Target: ArnR1-like winged helix-turn-helix domain-containing protein from the Asgard group: MLEKEKVIIDVLDIFVSARRGLAFSDIMFQLNDIYQSRGAMMEKSLLEDIMNDLTMQGHLNKFKVGTVDTWKITEEGEDYFYSM
Starting design, an antibody Fv (VH, then VL): VH: EVQLQESGPSLVKPSQTLSLTCSVTGDSVTNNAWSWIRKFPGNKLEYMGLINSFGSTRYHPSLKSRISITRDTSKNQYYLQLNSVTTEDTATYYCARFIYKYWGQGTSVTVSS VL: DIVLTQSPATLSVTPGDSVSLSCRASQSVRDLLHWYQQKSHESPRLLIKYANRLLSGIPSRFSGSGSGTDFTLSINSVETEDFGMYFCQQFINGRSTFGGGTKLEIK

A model of the two together, with the target as the first chain:
């Protein structure tokens, strides 16, 4: 239903637009808002895989705010988004 | 830390295929988008195309019929093939990571009989 | 294809002069416009990305402005190492074009 490549583009778009740290729940909420009109739900495991991959690739930076895992777009991640 | 290096022939005959290799260190060819760009005599730059982290390619429309960009993830290399070359393909060829902060040193290619 | 027109083609100046280089796009490229310097026998060097974001390590005498179709690269007080070619570049939807370049040369 949801193609991984297209979900990655939407994830990167959310981070580039926000330009601040976002928790996993923030991303889940925004993606579900986008896909709800298409009758789809974002799978947690797919988003976890995407976030981990983007972090390992250097496109997101992961850090903690208190005890909460938080991610933010890197310069390389923004450039990568615009290459698509 | 990220380094790119072009390799391939410096002389190619008209109607043949130009084949170049870009060797990448300090990053994976599967992590980013990677481009070929050339500079003609007279200092004109032309974007030729790219291959993204998914293996999808984008080509300049003027080259679409004769260009192919591919990669080999086990060697961490990506490649340019330009078919049916003419003397107008004489240029310095660069590989570069998007956005083009990281460039190879360039390789000069002459198309001549 | 989006055409980028750079002007002037050649700009002759004395070190210490301040200059502006123009890049005009045939249709809007938003802020997705980047500036490069290329000196003889060197690879291009990215100076400014996204119209006005100066790259780390580039001297602050360089700046960029504009959006949409009209863009400017400014050099405040040109130094001798600044002479060379300058290119603008747009990149939208995986496709890119470069401007024809401006040669900055010593008067």

Every complex here is a computer model, and every verdict on binding is a prediction drawn from such models, not a measurement. Residues are numbered sequentially along each chain.

## VL R53A + F91A

Problem. The starting design is the current lead. A mutant trims two VL side chains to alanine: R53A in CDR-L2 and F91A in CDR-L3. Is it likely to be stickier toward the target?

Solution. No, it is likely less sticky, and the lead stays. In the lead, VL R53 forms a salt bridge with target E78, though it also sits near the like-charged target R19, and VL F91 packs against target S83. Neither alanine keeps a steady contact. The probable reason is the loss of charge and bulk, but the pair cannot be separated.

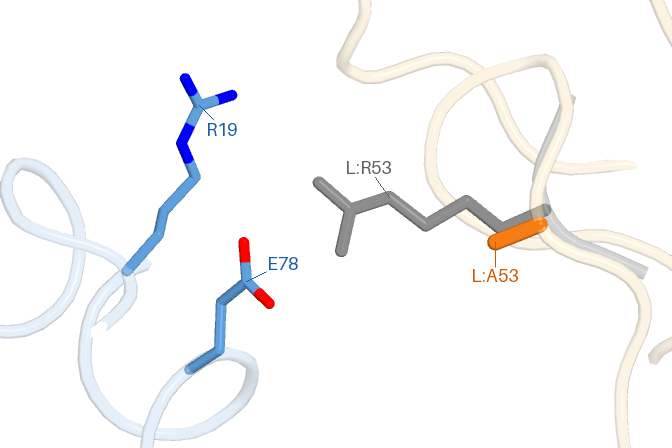
VL R53A near target R19 and E78, with the old side chain in gray, the new one in orange and the target in blue. Only one of the repeated predictions is pictured each time, with dashes for its possible hydrogen bonds; the text goes by what most predictions agree on, which may be fewer bonds.

## VH R97N + I99R + VL L32E

Problem. This mutant changes two CDR-H3 residues, VH R97N and I99R, and one in CDR-L1, VL L32E. How would you describe the predicted impact on binding?

Solution. Negative, most likely, and by a wide margin; the lead stays. In the lead, VH R97 pairs with target E76, VH I99 rests against target D79, and VL L32 against target Y82. The mutant has no reliable modelled pose, so its new contacts cannot be read. One inference is that losing the positive charge opposite E76 hurts, though three changes came together.

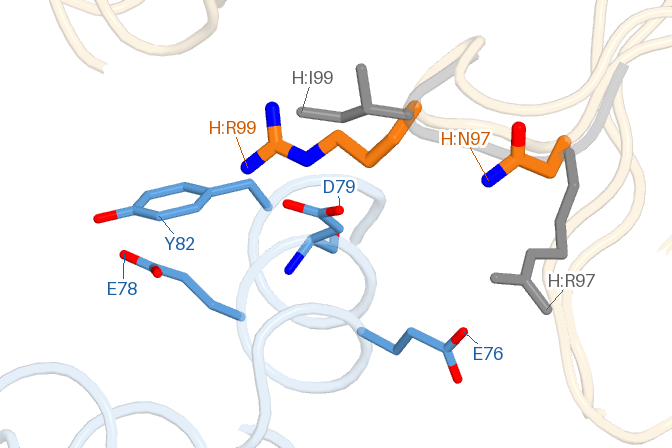
VH R97N and I99R, laid onto the earlier design's pose, near target E76, E78, D79 and Y82.

## VL L32R + K49N

Problem. Two VL residues change: L32R in CDR-L1 and K49N in the framework. If you have time, could you check whether this mutant is predicted to be a stronger partner for the target than the current lead?

Solution. No, a much weaker one is predicted, and the lead stays. VL K49 bridges target E75 and D79 in the lead, while VL L32 packs against target Y82. The mutant's placement is too uncertain to show what replaces these contacts. Asparagine carries no charge, so losing the pairing with two acids is a plausible part of the cost.

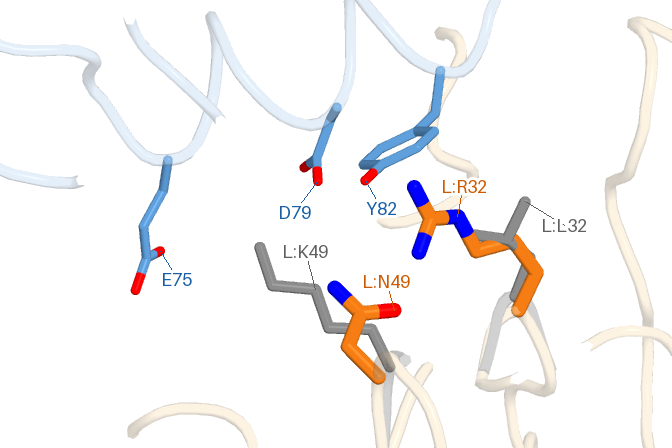
VL L32R and K49N, laid onto the earlier design's pose, near target E75, D79 and Y82.

## VH N31T + VL R53Q

Problem. VH N31T falls in CDR-H1 and VL R53Q in CDR-L2. My colleague expects this mutant to be a poorer predicted binder than the current lead. Is that true?

Solution. Yes, your colleague is probably right, and the lead stays. VH T31 keeps what N31 had: packing against target Q57 and a backbone hydrogen bond to target H59. VL Q53 has no steady contact in place of the salt bridge to target E78, and the unchanged VL F91 loses its packing on target S83. Glutamine is polar but uncharged, which may be why it does not stand in for arginine.

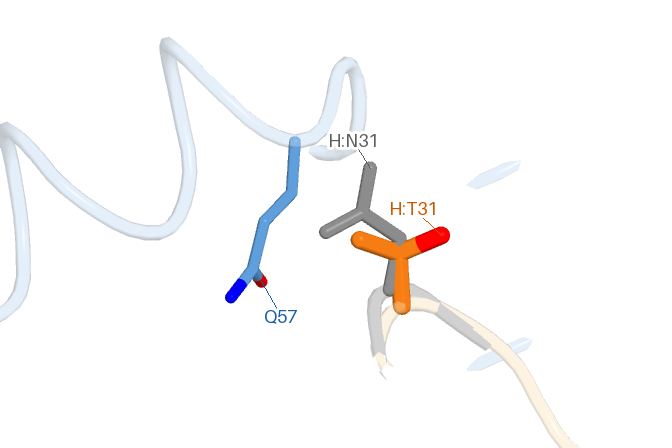
VH N31T near target Q57.

## VH N31I + F98D

Problem. This mutant carries two VH substitutions, N31I in CDR-H1 and F98D in CDR-H3. I'd be much obliged if you could tell me whether it improves the predicted affinity for the target.

Solution. Yes, affinity is predicted to improve, and this mutant becomes the current lead. VH I31 still packs against target Q57 but gives up the backbone hydrogen bond to target H59. VH F98 had packed on target D79, Y82 and S83; D98 makes only light contact with E76, D79, Y80 and S83. Elsewhere, VH A33 now packs against target Y80 and S83, and the VH R58 side chain hydrogen-bonds to the backbone of target M84. Those gains may outweigh the losses, yet an aspartate beside target acids is not an obvious improvement, and the contacts do not settle which substitution helps.

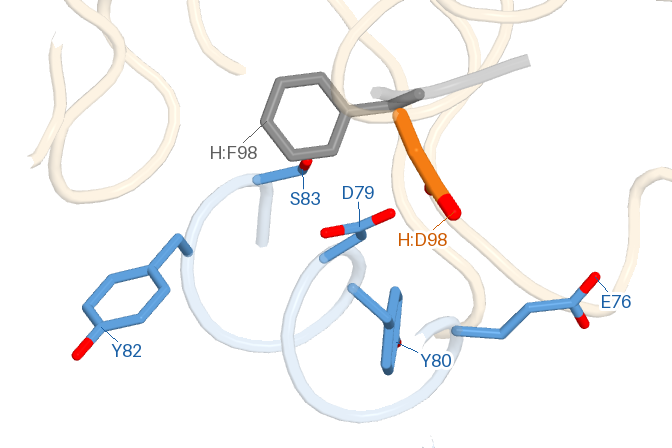
VH F98D near target E76, D79, Y80, Y82 and S83.

## VH S53A + VL F91L + I92V

Problem. VH S53A alters CDR-H2, while VL F91L and I92V alter CDR-L3. Is this mutant likely to be stickier toward the target than the new lead?

Solution. Yes, likely stickier, and it becomes the current lead. VH A53 still packs against target Y80; the hydrogen bond to that residue now comes from A53's backbone. VL L91 keeps the packing on target S83. VL V92 loses only a faint touch on target Y82, although neighbouring VL N93 loses a backbone hydrogen bond to Y82. VH F54 gains packing on target I9. These changes are small, and the contacts only partly explain the predicted gain.

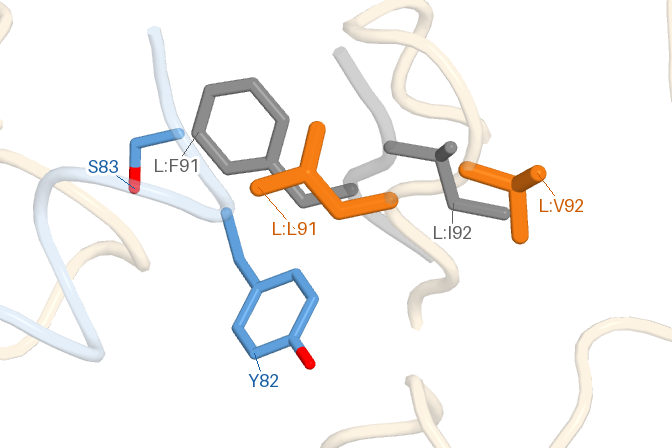
VL F91L and I92V near target Y82 and S83.

## VH I99L + VL K49R + Y50N

Problem. This mutant combines VH I99L in CDR-H3 with VL K49R in the framework and VL Y50N in CDR-L2. How would you describe its predicted impact on binding?

Solution. Negative, most likely, and strongly so; the lead stays. In the lead, VH I99 packs against target D79 and makes a backbone hydrogen bond to target S83. VL K49 bridges target E75 and D79, and VL Y50 packs against E78 and Y82 while hydrogen-bonding to D79. No dependable pose emerges for the mutant. Two of the changes keep the general character of the side chain, so the loss of tyrosine's aromatic ring is a reasonable suspect, though not an isolated one.

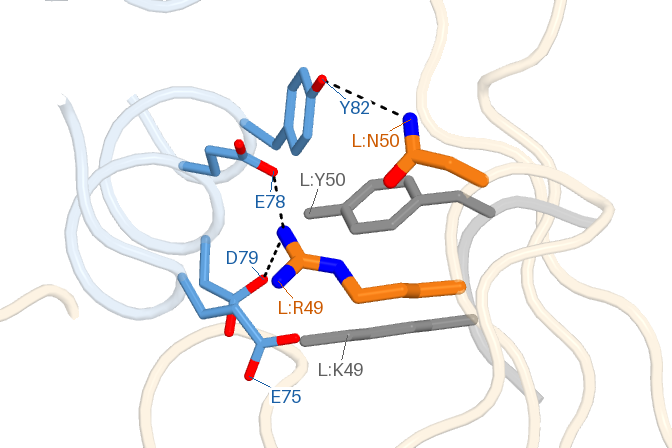
VL K49R and Y50N near target E75, E78, D79 and Y82.

## VH A33G + VL R30I

Problem. VH A33G sits in CDR-H1 and VL R30I in CDR-L1. If you have time, could you check whether this mutant is predicted to be a stronger partner for the target than the current lead?

Solution. No, a weaker one is predicted, and the lead stays. VH A33 packs against target Y80 and S83; G33 only grazes them, plausibly because it lacks alanine's methyl group. VL R30 had just a slight contact with target Y82, and I30 has none that lasts. VH N52 gains a hydrogen bond to target E5 and VL K49 packs against E75, but VH F54 loses target I9 and VH I99 its backbone hydrogen bond to S83.

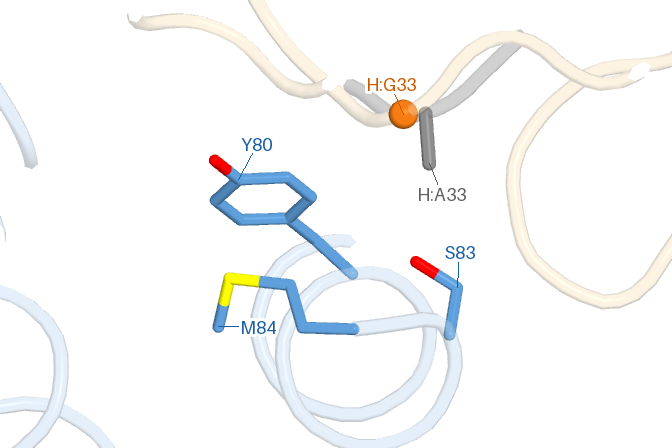
VH A33G near target Y80, S83 and M84.

## VH N32M + L50H + F54L

Problem. Three VH residues change: N32M in CDR-H1, and L50H and F54L in CDR-H2. My colleague expects a poorer predicted binder than the current lead. I would value your opinion.

Solution. Your colleague is probably right, and the lead stays. VH M32 packs against target H59, where N32 had hydrogen-bonded to it. VH H50 gains hydrogen bonds to the backbone of target S83 and M84. VH L54 keeps target E5 and I8 but loses I9 and M84, perhaps because leucine is smaller than phenylalanine. VH R58 also loses its hydrogen bond to M84, and VH D98 its packing on D79 and Y80. New hydrogen bonds, including one from VH N52 to target E5, do not compensate in the prediction.

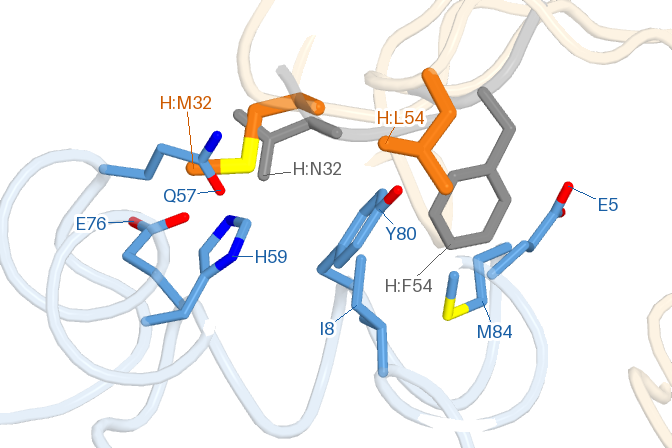
VH N32M and F54L near target E5, I8, Q57, H59, E76, Y80 and M84.

## VH N32D + D98P + VL L91V

Problem. This mutant joins VH N32D in CDR-H1, VH D98P in CDR-H3 and VL L91V in CDR-L3. I'd be much obliged if you could tell me whether it improves the predicted affinity for the target.

Solution. No, affinity is predicted to drop sharply, and the lead stays. VH D32 only brushes target H59 and Y80, without N32's hydrogen bond to H59. VH P98 packs against target S83 but loses D98's packing on D79 and Y80 and its backbone hydrogen bond to S83. VL V91 is reduced to a light touch on Y82 and S83, plausibly because it is smaller than leucine. VH A33 loses Y80 and S83 too, and VH A53 its backbone hydrogen bond to Y80. New hydrogen bonds from VH I31's backbone to H59 and from VH N52 to E5 do not offset this.

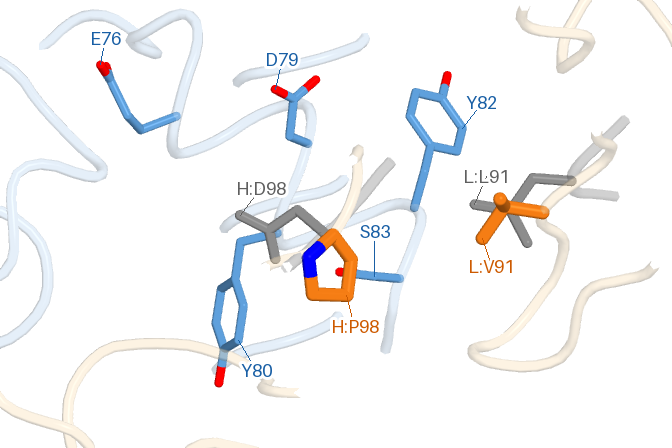
VH D98P and VL L91V near target E76, D79, Y80, Y82 and S83.

## VH I31Y + VL Y50K

Problem. VH I31Y changes CDR-H1 and VL Y50K changes CDR-L2. Is this mutant likely to be stickier toward the target?

Solution. No, likely far less sticky, and the lead stays. VH I31 packs against target Q57 in the lead, and VL Y50 combines packing on E78 and Y82 with a hydrogen bond to D79. The mutant's pose is not reliable enough to show new contacts. Lysine's positive charge might seem to suit the nearby acids, but it lacks an aromatic ring, which may matter more here.

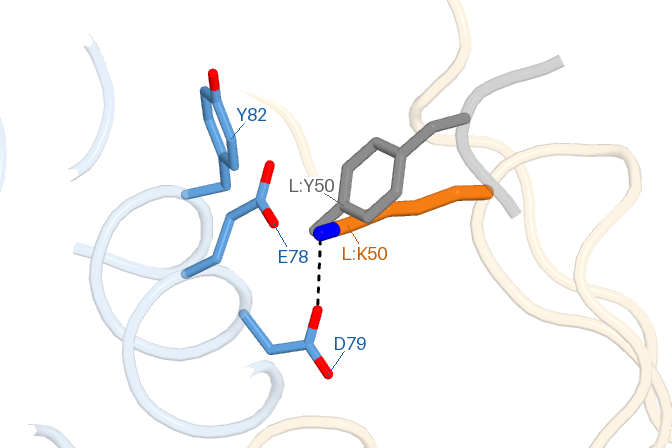
VL Y50K near target E78, D79 and Y82.

## VH L50F + F54Y + VL Y50N

Problem. Two CDR-H2 substitutions, VH L50F and F54Y, accompany VL Y50N in CDR-L2. How would you describe the predicted impact on binding?

Solution. Negative, most likely, and severe; the lead stays. VH L50 only skims target S83, whereas VH F54 packs against E5, I8, I9 and M84, and VL Y50 engages E78, Y82 and D79. With no trustworthy pose, the new contacts are unknown. Asparagine again removes an aromatic ring at VL 50, a possible contributor, but the two VH changes may share the blame.

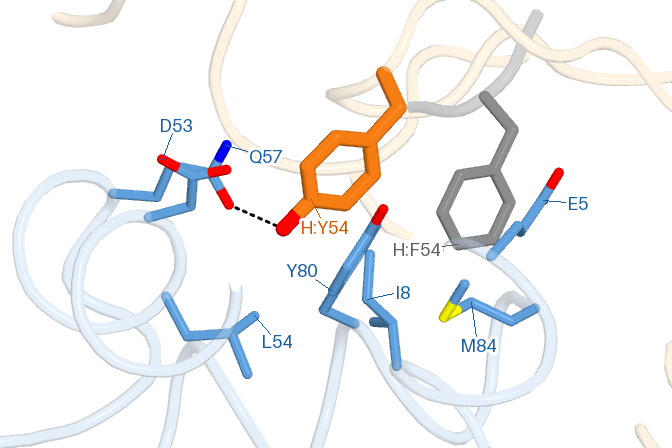
VH F54Y near target E5, I8, D53, L54, Q57, Y80 and M84.

## VL K49F + Y50N

Problem. Two adjacent VL residues change, K49F in the framework and Y50N in CDR-L2. If you have time, could you check whether this mutant is predicted to be a stronger partner than the current lead?

Solution. No, a much weaker one is predicted, and the lead stays. The original pair faces target acids: VL K49 bridges E75 and D79, and VL Y50 hydrogen-bonds to D79 while packing against E78 and Y82. The mutant's pose cannot be trusted. Phenylalanine has no charge to offer those acids, which probably contributes to the loss.

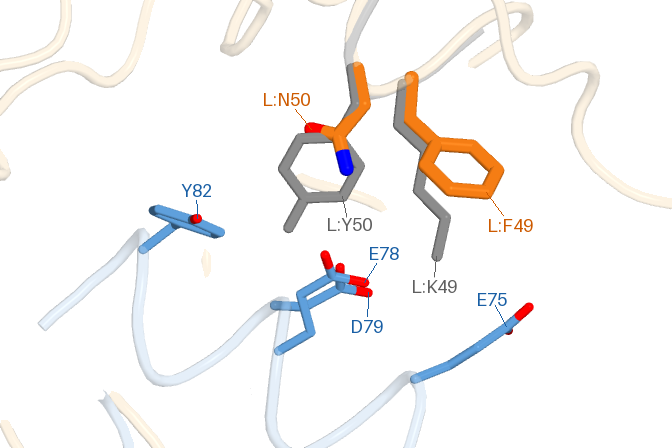
VL K49F and Y50N, laid onto the earlier design's pose, near target E75, E78, D79 and Y82.

## VH D98Y + VL L32I + Y50I

Problem. VH D98Y in CDR-H3 is combined with VL L32I in CDR-L1 and VL Y50I in CDR-L2. My colleague expects a poorer predicted binder than the current lead. Is that true?

Solution. Yes, your colleague is probably right, by a wide margin, and the lead stays. VH D98 packs against target D79 and Y80 and makes a backbone hydrogen bond to S83, despite sitting near like-charged E76. VL L32 packs against Y82, and VL Y50 contacts E78, Y82 and D79. The model offers no firm pose for the replacements. Isoleucine at VL 50 is greasy but not aromatic, a plausible part of the loss.

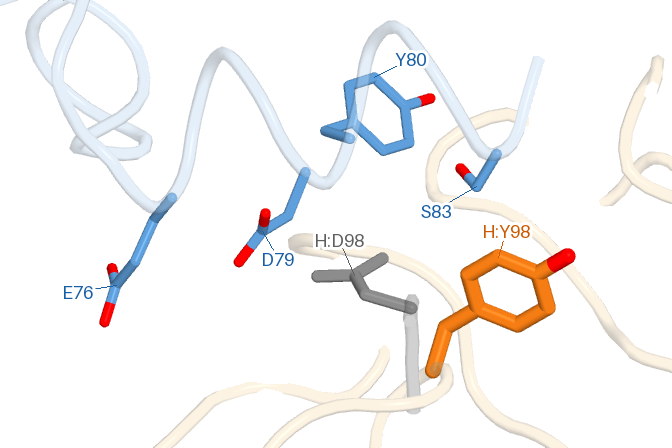
VH D98Y near target E76, D79, Y80 and S83.

## VH R97I + VL R30I

Problem. Two arginines become isoleucine: VH R97I in CDR-H3 and VL R30I in CDR-L1. I'd be much obliged if you could tell me whether this improves the predicted affinity for the target.

Solution. No, affinity is predicted to fall steeply, and the lead stays. VH R97 forms a salt bridge with target E76, while VL R30 scarcely meets Y82; neither isoleucine has a steady contact. The whole pose shifts, and the backbone hydrogen bonds from VH A53 to Y80 and from VH I99 to S83 disappear. Losing the charge opposite E76 is the likelier cause, since VL R30 contributes so little.

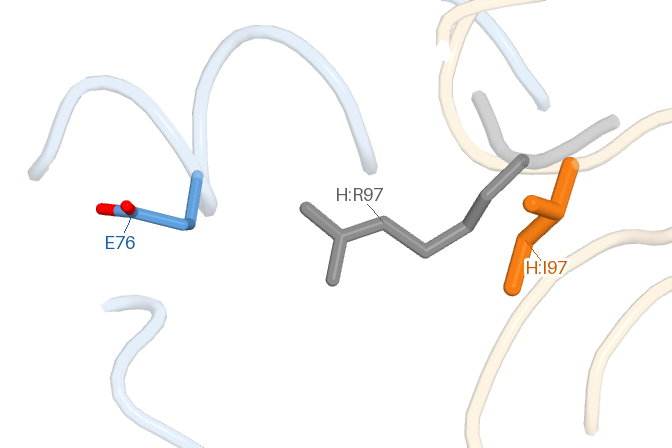
VH R97I near target E76.

## VH F54Y + I99S

Problem. VH F54Y lies in CDR-H2 and VH I99S in CDR-H3. Is this mutant likely to be stickier toward the target?

Solution. No, likely less sticky, and the lead stays. VH Y54 hydrogen-bonds to target Q57 but packs only against I8, giving up E5, I9 and M84. VH S99 has no steady contact, where I99 had packed against D79 and made a backbone hydrogen bond to S83. VH A33 also loses S83, and VH D98 its packing on D79 and Y80. The lost packing probably costs more than the new hydrogen bond returns.

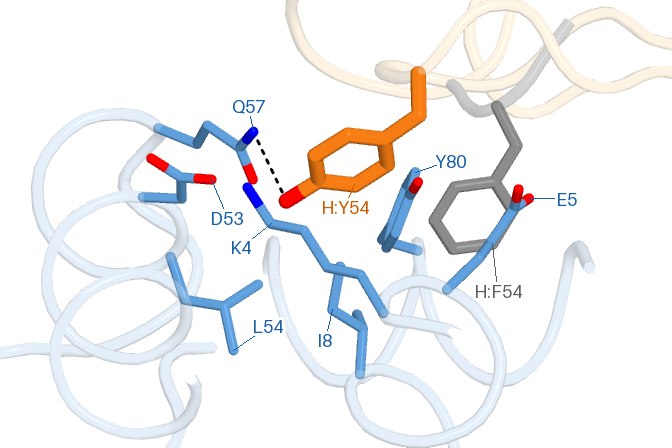
VH F54Y near target K4, E5, I8, D53, L54, Q57 and Y80.

## The final lead

The best design overall carries VH N31I + S53A + F98D and VL F91L + I92V, and is predicted to be a better binder than the starting design: VH: EVQLQESGPSLVKPSQTLSLTCSVTGDSVTINAWSWIRKFPGNKLEYMGLINAFGSTRYHPSLKSRISITRDTSKNQYYLQLNSVTTEDTATYYCARDIYKYWGQGTSVTVSS VL: DIVLTQSPATLSVTPGDSVSLSCRASQSVRDLLHWYQQKSHESPRLLIKYANRLLSGIPSRFSGSGSGTDFTLSINSVETEDFGMYFCQQLVNGRSTFGGGTKLEIK

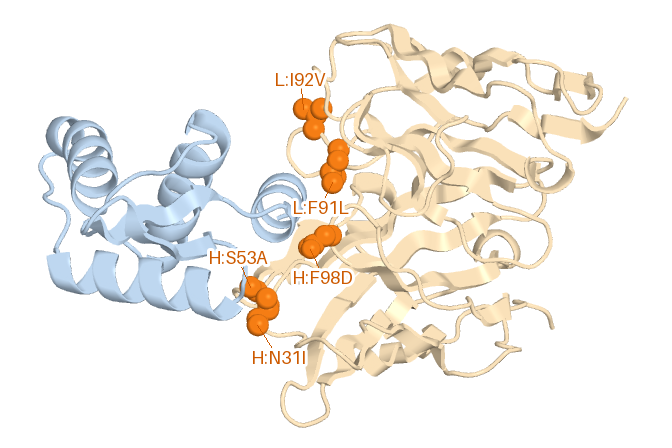
The whole final complex, with the target in pale blue, the binder in pale orange and the side chains that differ from the start as orange spheres.

## What this target wants from a binder

The predictions favor meeting the target's acidic helix with positive charge. VH R97 faces E76, VL K49 faces E75 and D79, and VL R53 faces E78; every mutant that changes one of them is predicted to do worse. Even arginine at VL 49 appears in a losing mutant, though alongside other changes.

Between these charges, the predictions favor snug packing. VL Y50 should stay an aromatic that can hydrogen-bond: asparagine, lysine and isoleucine all appear in heavily losing mutants. Leucine looks best kept at VL 32 against Y82, phenylalanine at VH 54 over E5, I8, I9 and M84, and isoleucine at VH 99 beside D79. VH A33 suits its place, and glycine may be too small. At VL 91, leucine is part of a winning mutant, while alanine and valine are in losing ones.

VH N32 is best left able to hydrogen-bond to H59. VH 31 accepts isoleucine, whereas threonine and tyrosine appear only in losing mutants. Aspartate at VH 98 remains a puzzle: it is part of a winning pair despite its acidic neighbours, and proline and tyrosine there appear only in losing company. Avoid removing positive charge or trimming the packing residues. Because every mutant combines substitutions, these are leanings for single positions, not proofs.